# A minibinder against a Priestia DUF1349 protein

A phenylalanine in a surface loop sits at the centre of this site on the target, a DUF1349 domain-containing protein from Priestia. Other aromatic residues lie to one side of it, and a more polar, charged surface lies to the other. The binder is a 69-residue miniprotein that meets the site with two helices and the loop between them. All structures and binding effects described here are predicted by computation, and none has been measured.

Target sequence: MSNQLVFFTNFSEGKLDSDVSWYCPPAQFQIDTETNRLVIKTDAKTDFWQRTHYGFEADNGHFLYREVEGDFEIMTKVHTYPVNRYDQAGLMIRVSKDTWIKTSVEYNPDGPNQLGAVVTNQGFSDWSSQNFTQNKSALYFKIQRKNDDYTVCYSSDGDSWTQLRLAHLLNSAKEPVQVGIYACSPQGAGYEAQFDFIKVEKM

Starting binder: MRELTPRERYAHERLIDNVKDAAQALAAGRDGSPYFPSWTRAELRAFVRDHLAYALRNYGAERVLEALR

Backbone model:
């Protein structure tokens, strides 16, 4: 089985690759040349959510992406330095405002953080979450696509993976999808998230 | 008024902020708004109606009117 690299950046060139695009670009981002990380300072009141239980819609999170055809695996390592309730950063797969997946650790100042994934089909979000008690600022995420089915995993070391969610995105297999990293500060004035790399491989 | 959980408070605040954001864009005759830059005027209009109705139904008129102040 060939393990074909579709896309890789570790930000070592000091600028973003021309093959990635922003959805809702943050006012402030940079590449830290000492760490070779993309540093995102999120805008205030940014989120992704569609309707379920709470009634609101939000579609203004920061998403750096490229389109990918067919089956793939995307992986990243993210560092978060949360300040405000619900500060989050991780991976996103997006077809439209009404059809997408996001995964992250969501900050909670009053108790354990929430590790989870949101799957949105036809404009309704479906959220799975669990307490995340590890006292680490960094985590690996990966999402594997097989047709319309997506497996969401996390890892603390990049080698040993735990499945968070198995999900279906309706009619997503027929077209390329937007695949990348995201960050939001839903309630706050903004916060900082850093990414070490984005890696996409054919499966 | 009953006390809201933190996430209910966020949801109510976001519903009201969304209504204000969309209504300002509609009043200016624009497609798109800062929170919803890719939305059409028709989507924004339906959105204001639905969000306001939801907020009134779930948080009551007193809380909604205070937040719209």
């Amino acid at each position: 089985m060939s393990n074909q690299l579709v896309f890789f950046t570790n930000f070592s060139e000091g600028k973003l690759d021309s093959d990635v695009s922003w959805y809702c670009p943050p006012a402030q981002f940079q590449i830290d040349t000492e760490t070779n990380r993309l540093v995102i300072k999120t805008d205030a009141k940014t989120d992704f959510w569609q309707r379920t239980h709470y009634g609101f819609e939000a579609d203004n999170g920061h998403f750096l992406y490229r389109e990918v055809e067919g089956d793939f695996e995307i992986m990243t390592k993210v560092h978060t330095y949360p300040v405000n309730r619900y500060d989050q950063a991780g991976l996103m797969i997006r077809v439209s405002k009404d059809t997408w997946i996001k995964t992250s650790v969501e900050y909670n100042p009053d108790g354990p953080n929430q590790l989870g994934a949101v799957v949105t089909n036809q404009g309704f979000s479906d959220w799975s979450s669990q307490n995340f008690t590890q006292n680490k600022s960094a985590l690996y995420f990966k999402i594997q696509r097989k047709n319309d089915d997506y497996t969401v995993c996390y890892s603390s070391d990049g080698d040993s993976w735990t499945q968070l969610r198995l999900a279906h995105l309706l009619n997503s297999a027929k077209e390329p999808v937007q695949v990348g990293i995201y960050a939001c500060s839903p309630q706050g004035a903004g916060y900082e998230a850093q990414f070490d790399f984005i890696k996409v491989e054919k499966m | 008024m009953r006390e809201l959980t933190p996430r209910e408070r966020y949801a109510h605040e976001r519903l009201i902020d969304n209504v204000k954001d969309a209504a300002q864009a509609l009043a200016a005759g624009r497609d798109g708004s800062p929170y919803f830059p890719s939305w059409t005027r028709a989507e924004l209009r339906a959105f204001v109606r639905d969000h306001l109705a939801y907020a009134l139904r779930n948080y009551g008129a007193e809380r909604v009117l205070e937040a719209l102040r």

The central phenylalanine is target F56. Changes always refer to binder residues, and each variant is built from and compared with the working design, the best one up to that point.

## Helix 1 and the aromatic patch

The first variant is R7->N + Y10->I. Binder R7 lies against target Y54, Y86 and W127, forms a salt bridge with E106 and hydrogen-bonds to Y86 through its backbone. Binder Y10 nestles among target F56, Y86, P186 and Q187 and hydrogen-bonds to D47. Computed binding goes down sharply. The variant cannot be placed reliably on the target, so its contacts are unknown, but two shorter side chains probably cannot span the same surface.

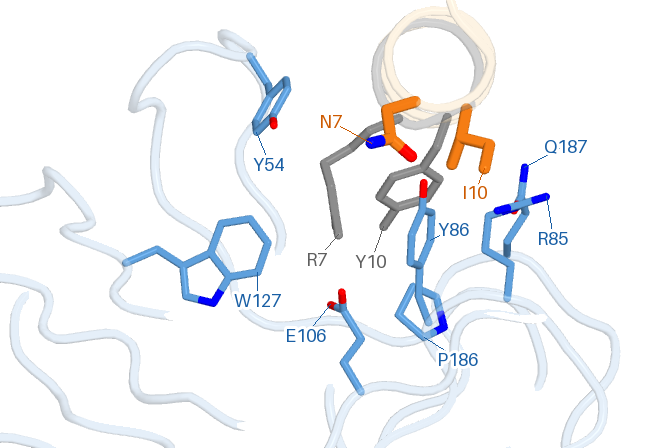
R7->N + Y10->I overlaid on the working design's pose, with old side chains in gray, new ones in orange and target residues, including Y54, Y86, E106 and P186, in blue. Here and below, any dashes link polar atoms that lie close in one sampled model; the text counts only contacts that most of the models share.

Y10->L + Y35->Q replaces the same tyrosine along with binder Y35, a loop residue that only grazes target K45, D59 and N60. The pair is expected to hurt badly, and no dependable bound structure emerges. Leucine is hydrophobic but has neither a flat ring nor a hydroxyl for target D47, which may account for part of the loss.

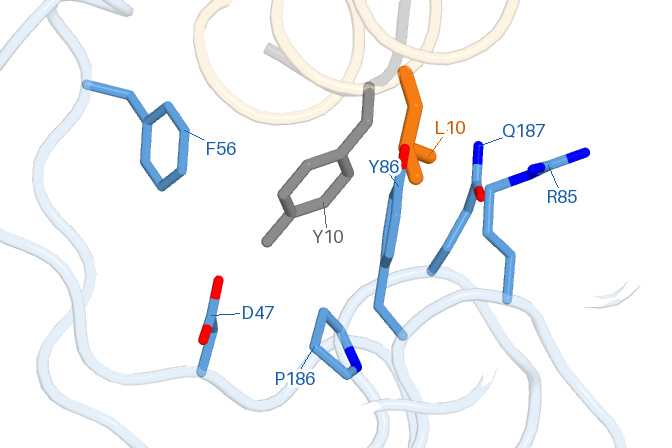
Y10->L superimposed on the working design's pose, among target D47, F56, Y86 and P186.

In P6->H + Y10->I, the change at the tyrosine is paired with one at binder P6, which rests on target R85 at the start of helix 1. Computed binding goes down, and the binder's placement is uncertain. Loss of Y10 is the common thread so far, although it has not been changed alone.

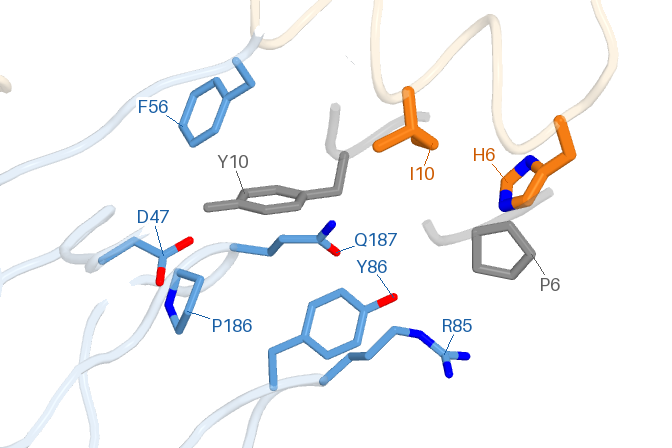
P6->H + Y10->I beside target D47, F56, R85 and Y86.

R14->Y + Y35->H alters the lightly engaged binder Y35 together with R14, which lies across target F56 and hydrogen-bonds to N60 and the K45 backbone. The result is a steep fall in computed binding, with no trustworthy model of the complex. Arginine offers a flexible stem and several hydrogen-bond donors, a combination that a rigid tyrosine is unlikely to reproduce.

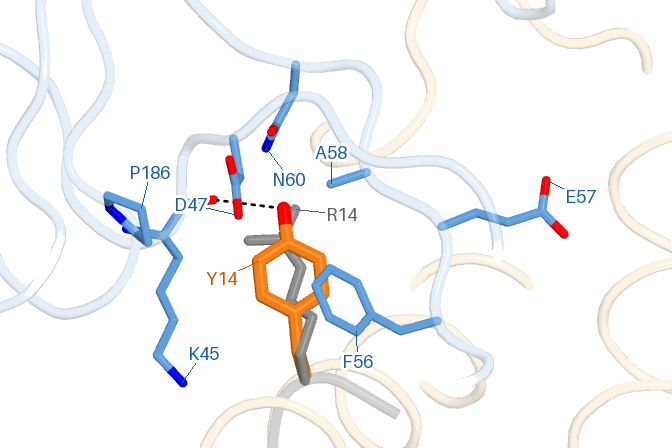
R14->Y with target K45, F56 and N60.

## Around the F56 loop

Next comes L15->Q + E43->D. Binder L15 leans on target F56, while E43 in helix 2 just reaches target K97. This combination is expected to help, and it becomes the working design. Q15 keeps the F56 contact and adds a hydrogen bond to the target G55 backbone, whereas D43 has no stable partner. Helix 2 also gives up contacts with target H53, Y54 and F56. The new hydrogen bond may contribute, but the two changes cannot be separated.

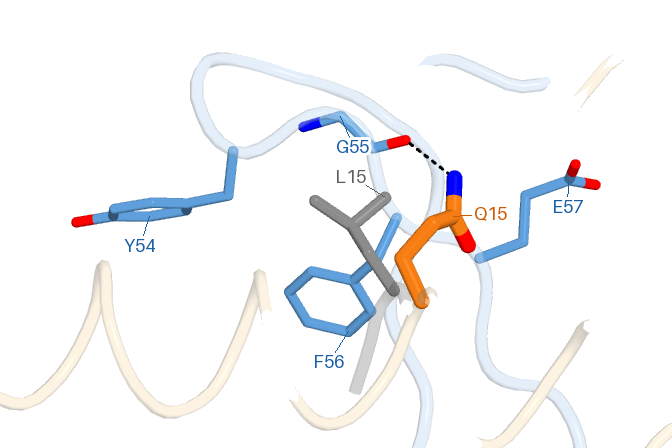
L15->Q next to target G55 and F56.

A11->F + P34->H + Y35->S involves both helix 1 and the loop. Binder A11 is tucked against target Y54 and F56, P34 brushes target N60, and Y35 now rests on target K45. Computed binding drops a long way. F11 reaches target W49 as well, and H34 and S35 make backbone hydrogen bonds to target N60 and D59, respectively. However, binder R14 loses its hold on target A58 and N60. The bulky ring or the rearranged loop may displace it, so added contacts need not mean a better fit.

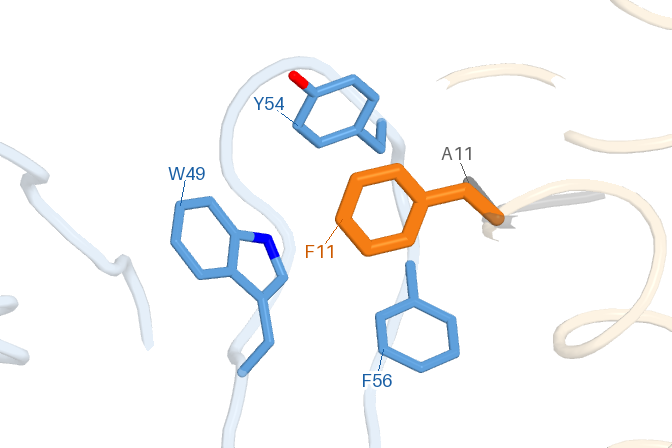
A11->F among target W49, Y54 and F56.

E8->Y + R14->Q replaces a glutamate that touches target Y54 and the arginine that spans target K45, F56, A58 and N60. Together they are expected to hurt severely. No reliable pose is available to show why, though glutamine's shorter reach and lack of charge could matter at position 14.

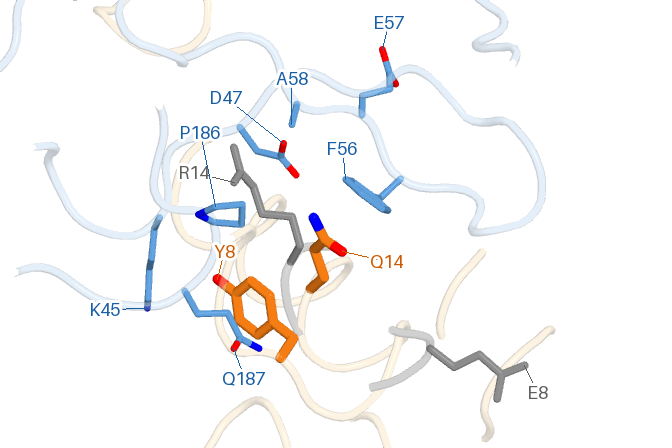
E8->Y + R14->Q laid over the working design's pose, near target K45, F56 and A58.

In Q24->E + Y35->R, the original glutamine has no lasting contact with the target, and the tyrosine lies against target K45. Computed binding goes far down, and the binder finds no well-defined position. Both changes add a charge, but the known contacts do not explain so large an effect.

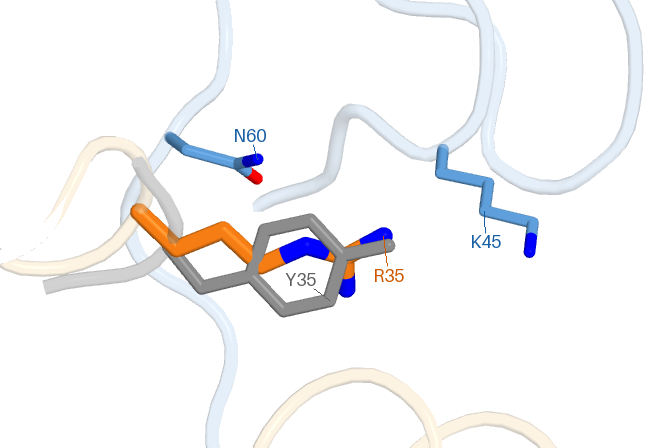
Y35->R overlaid on the working design's pose, beside target K45 and N60.

## The polar surface and the aromatic patch

W39->Y + Y59->R exchanges two loosely engaged aromatics: binder W39 skims target E57 and K97, and binder Y59 skims target Y54. Computed binding goes up strongly, and both changes join the working design. Y39 hydrogen-bonds to target Q50 and E57 while lying against D59 and K97, and binder P37 gains a contact with target N60. R59 makes no persistent contact. A ring tipped with a hydroxyl seems well suited to this polar surface, although a contribution from R59 cannot be excluded.

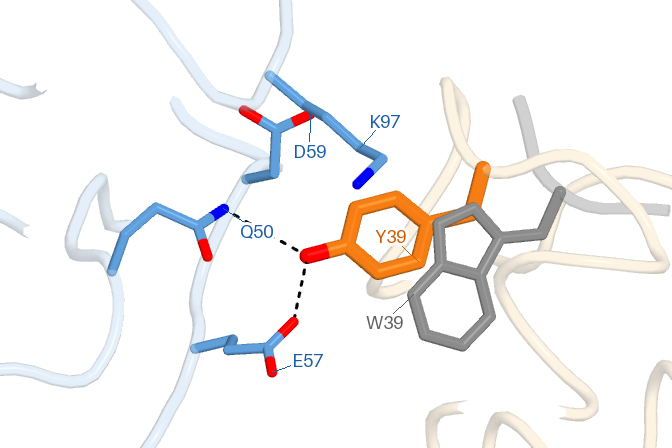
W39->Y with target Q50, E57, D59 and K97.

R7->D + Q15->L reverses the charge that pairs with target E106 and removes the amide that bonds to the target G55 backbone. The variant is expected to hurt. D7 still touches target Y54 and Y86 and hydrogen-bonds to both, but it loses W127 and the salt bridge. L15 keeps only the contact with target F56. A short acid is plausibly a poor substitute for arginine near a glutamate.

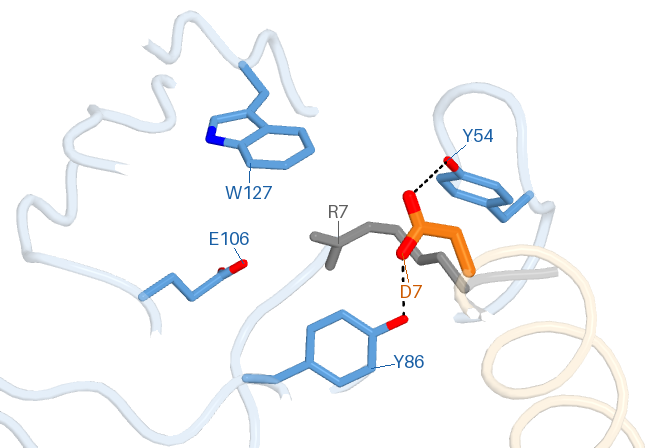
R7->D among target Y54, Y86, E106 and W127.

A11->E + Y39->F changes the alanine facing target Y54 and F56 and the tyrosine bonded to target Q50 and E57. A large decrease in computed binding follows. F39 loses both hydrogen bonds and retains only target K97, while E11 sits against the same two rings as the alanine did. The missing hydroxyl, the cost of partly burying a charge, or both could be responsible.

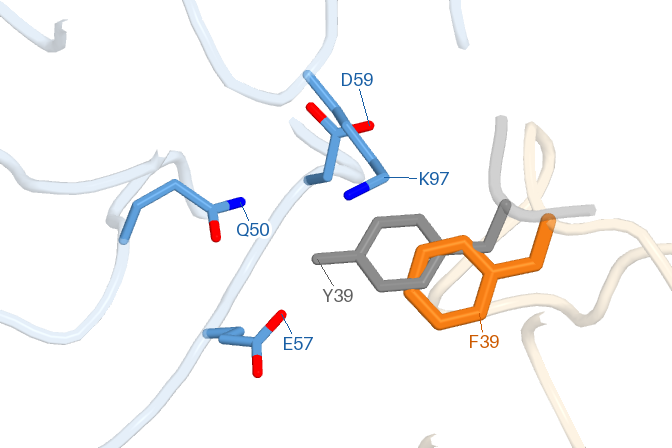
Y39->F facing target Q50, E57, D59 and K97.

Q15->L + Y35->R + F47->V spans both helices and the loop. Binder Q15 contacts target G55 and F56, Y35 lightly touches target K45, D59 and N60, and F47 rests on target E57. Computed binding goes up, making this the working design. L15 stays on F56, while R35 and V47 make only glancing contact. Elsewhere, binder D43 forms a salt bridge with target K97 and binder H51 regains target F56, although binder D50 comes near the like-charged target E57. Helix 2 may be settling more favorably, but no single change can take the credit. The G55 hydrogen bond appears dispensable here, and R35, earlier part of an unfavorable pair, is tolerated.

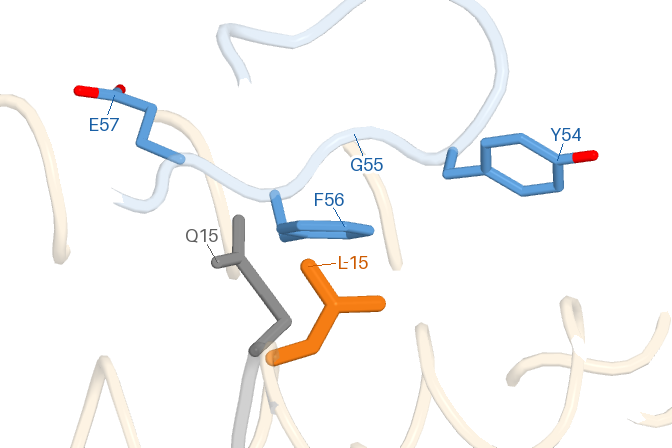
Q15->L alongside target G55 and F56.

Y10->I + Y39->G removes the tyrosines that hydrogen-bond to target D47 on one side of the site and to Q50 and E57 on the other. This is expected to hurt greatly, and the complex cannot be modelled with confidence. Two anchoring points are probably lost at once, and glycine may also loosen the loop.

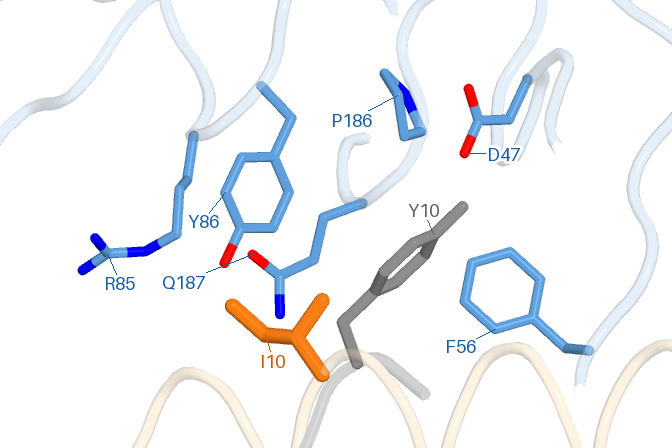
Y10->I superimposed on the working design's pose, with target D47, F56, Y86 and P186.

## The E57 and R85 flanks

R14->I + N18->H acts on two residues that hydrogen-bond to the target backbone, R14 at K45 and N18 at E57. Computed binding falls. H18 preserves the E57 bond and adds contact with target A58. I14 still touches target F56 but cannot bond to K45 or N60, and binder R35 now lies near the positive target K45. Hydrophobic contact alone seems insufficient at position 14.

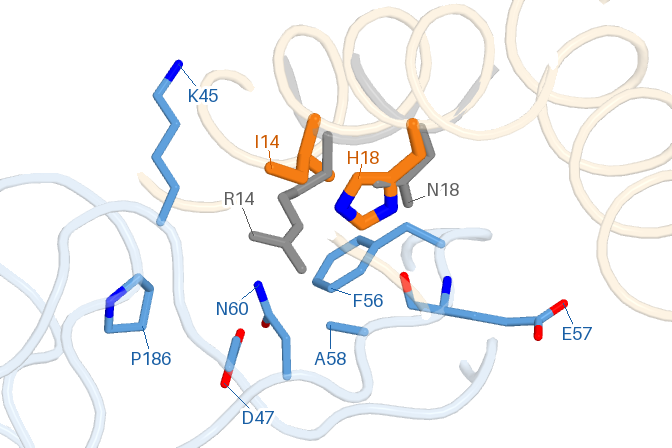
R14->I + N18->H near target K45, F56, E57, A58 and N60.

With P6->K + R7->W, the binder exchanges the proline on target R85 and the arginine that reaches target Y86, E106 and W127. The pair is expected to hurt. K6 gains a salt bridge to target D110 but brings its charge close to R85. W7 contacts only target H53 and Y54, suggesting that a large ring cannot stand in for arginine even in these aromatic surroundings.

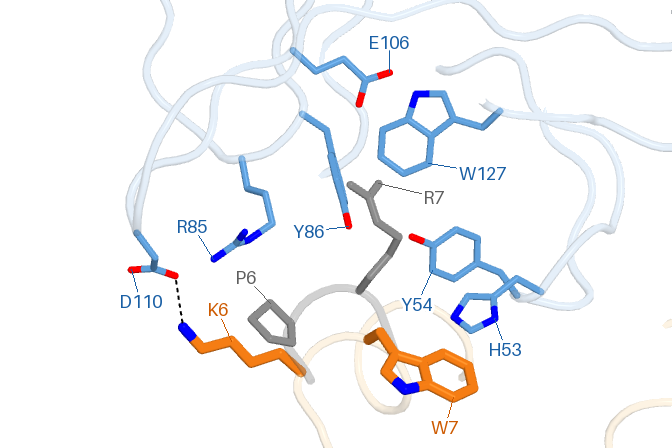
P6->K + R7->W with target H53, Y54, R85, E106 and D110.

R35->V + F36->Y + Y39->F is confined to the binder loop, where R35 hardly engages the target, F36 lies on target E57, and Y39 bonds to target Q50 and E57. Computed binding goes down. V35 touches target A58 and pairs backbone to backbone with D59, and Y36 adds a hydrogen bond to the E57 backbone. F39 stays against target D59 and K97 without the tyrosine's hydrogen bonds. Both variants carrying F39 fare worse, which points toward the hydroxyl without isolating it.

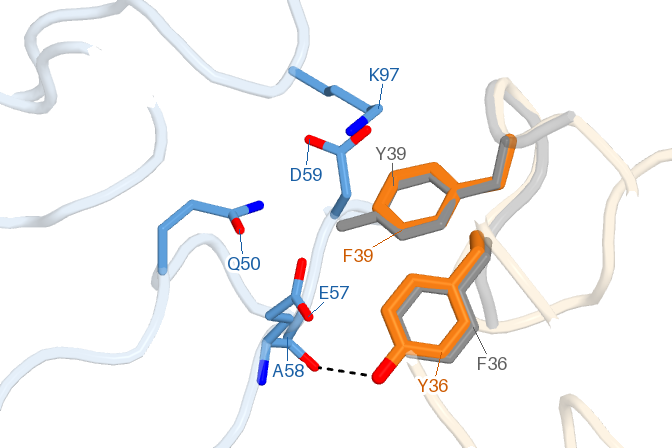
F36->Y + Y39->F beside target Q50, E57, D59 and K97.

P6->Q + H51->Y replaces the proline against target R85 and the helix 2 histidine against target F56 and E57. These changes are expected to hurt substantially. Q6 keeps the R85 contact and adds a hydrogen bond, but Y51 has no consistent contact with the target. Binder Y54 also loses target H53 and Y54, and binder Y10 loses target Q187. The larger ring at position 51 may keep helix 2 from seating properly.

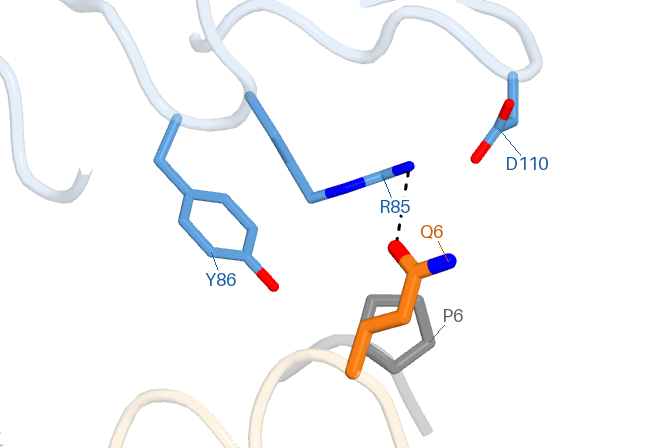
P6->Q next to target R85, Y86 and D110.

## The whole interface

The best design overall is the one produced by Q15->L + Y35->R + F47->V. Relative to the start it carries Y35->R + W39->Y + E43->D + F47->V + Y59->R, with position 15 back at leucine. Its computed binding is far above that of the starting binder, and its interface is predicted with confidence.

Final binder: MRELTPRERYAHERLIDNVKDAAQALAAGRDGSPRFPSYTRADLRAVVRDHLAYALRNRGAERVLEALR

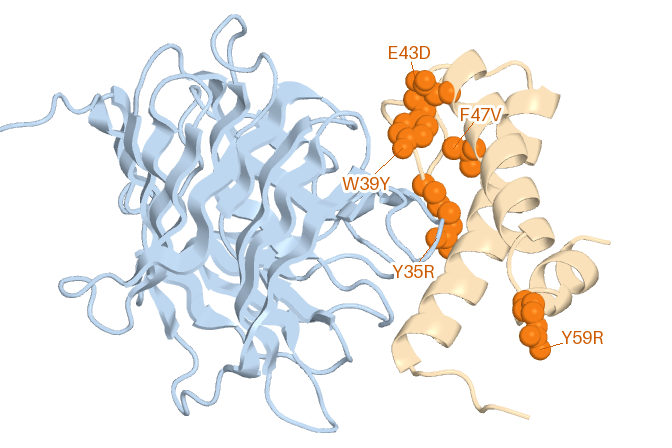
The final complex, with the target in pale blue, the binder in pale orange and side chains that differ from the start as orange spheres.

Because every variant combines changes, the preferences at individual positions are inferences. On helix 1, the predictions favor side chains that both cover the target's aromatic rings and make polar bonds: arginine at 7 for target Y86, W127 and E106, tyrosine at 10 for target F56 and D47, and arginine at 14 for target F56, K45 and N60. A small alanine suits position 11, while position 15 accepts leucine or glutamine against target F56.

In the loop, the predictions favor tyrosine at 39, with its hydroxyl available to target Q50 and E57. On helix 2 they favor histidine at 51 against target F56 and E57, and aspartate at 43 can pair with target K97. They argue against shortening or neutralizing the arginines at 7 and 14, replacing the tyrosines at 10 and 39, adding bulk or charge at 11, and enlarging 51. Extra hydrogen bonds at the rim are not predicted to make up for losing these central interactions.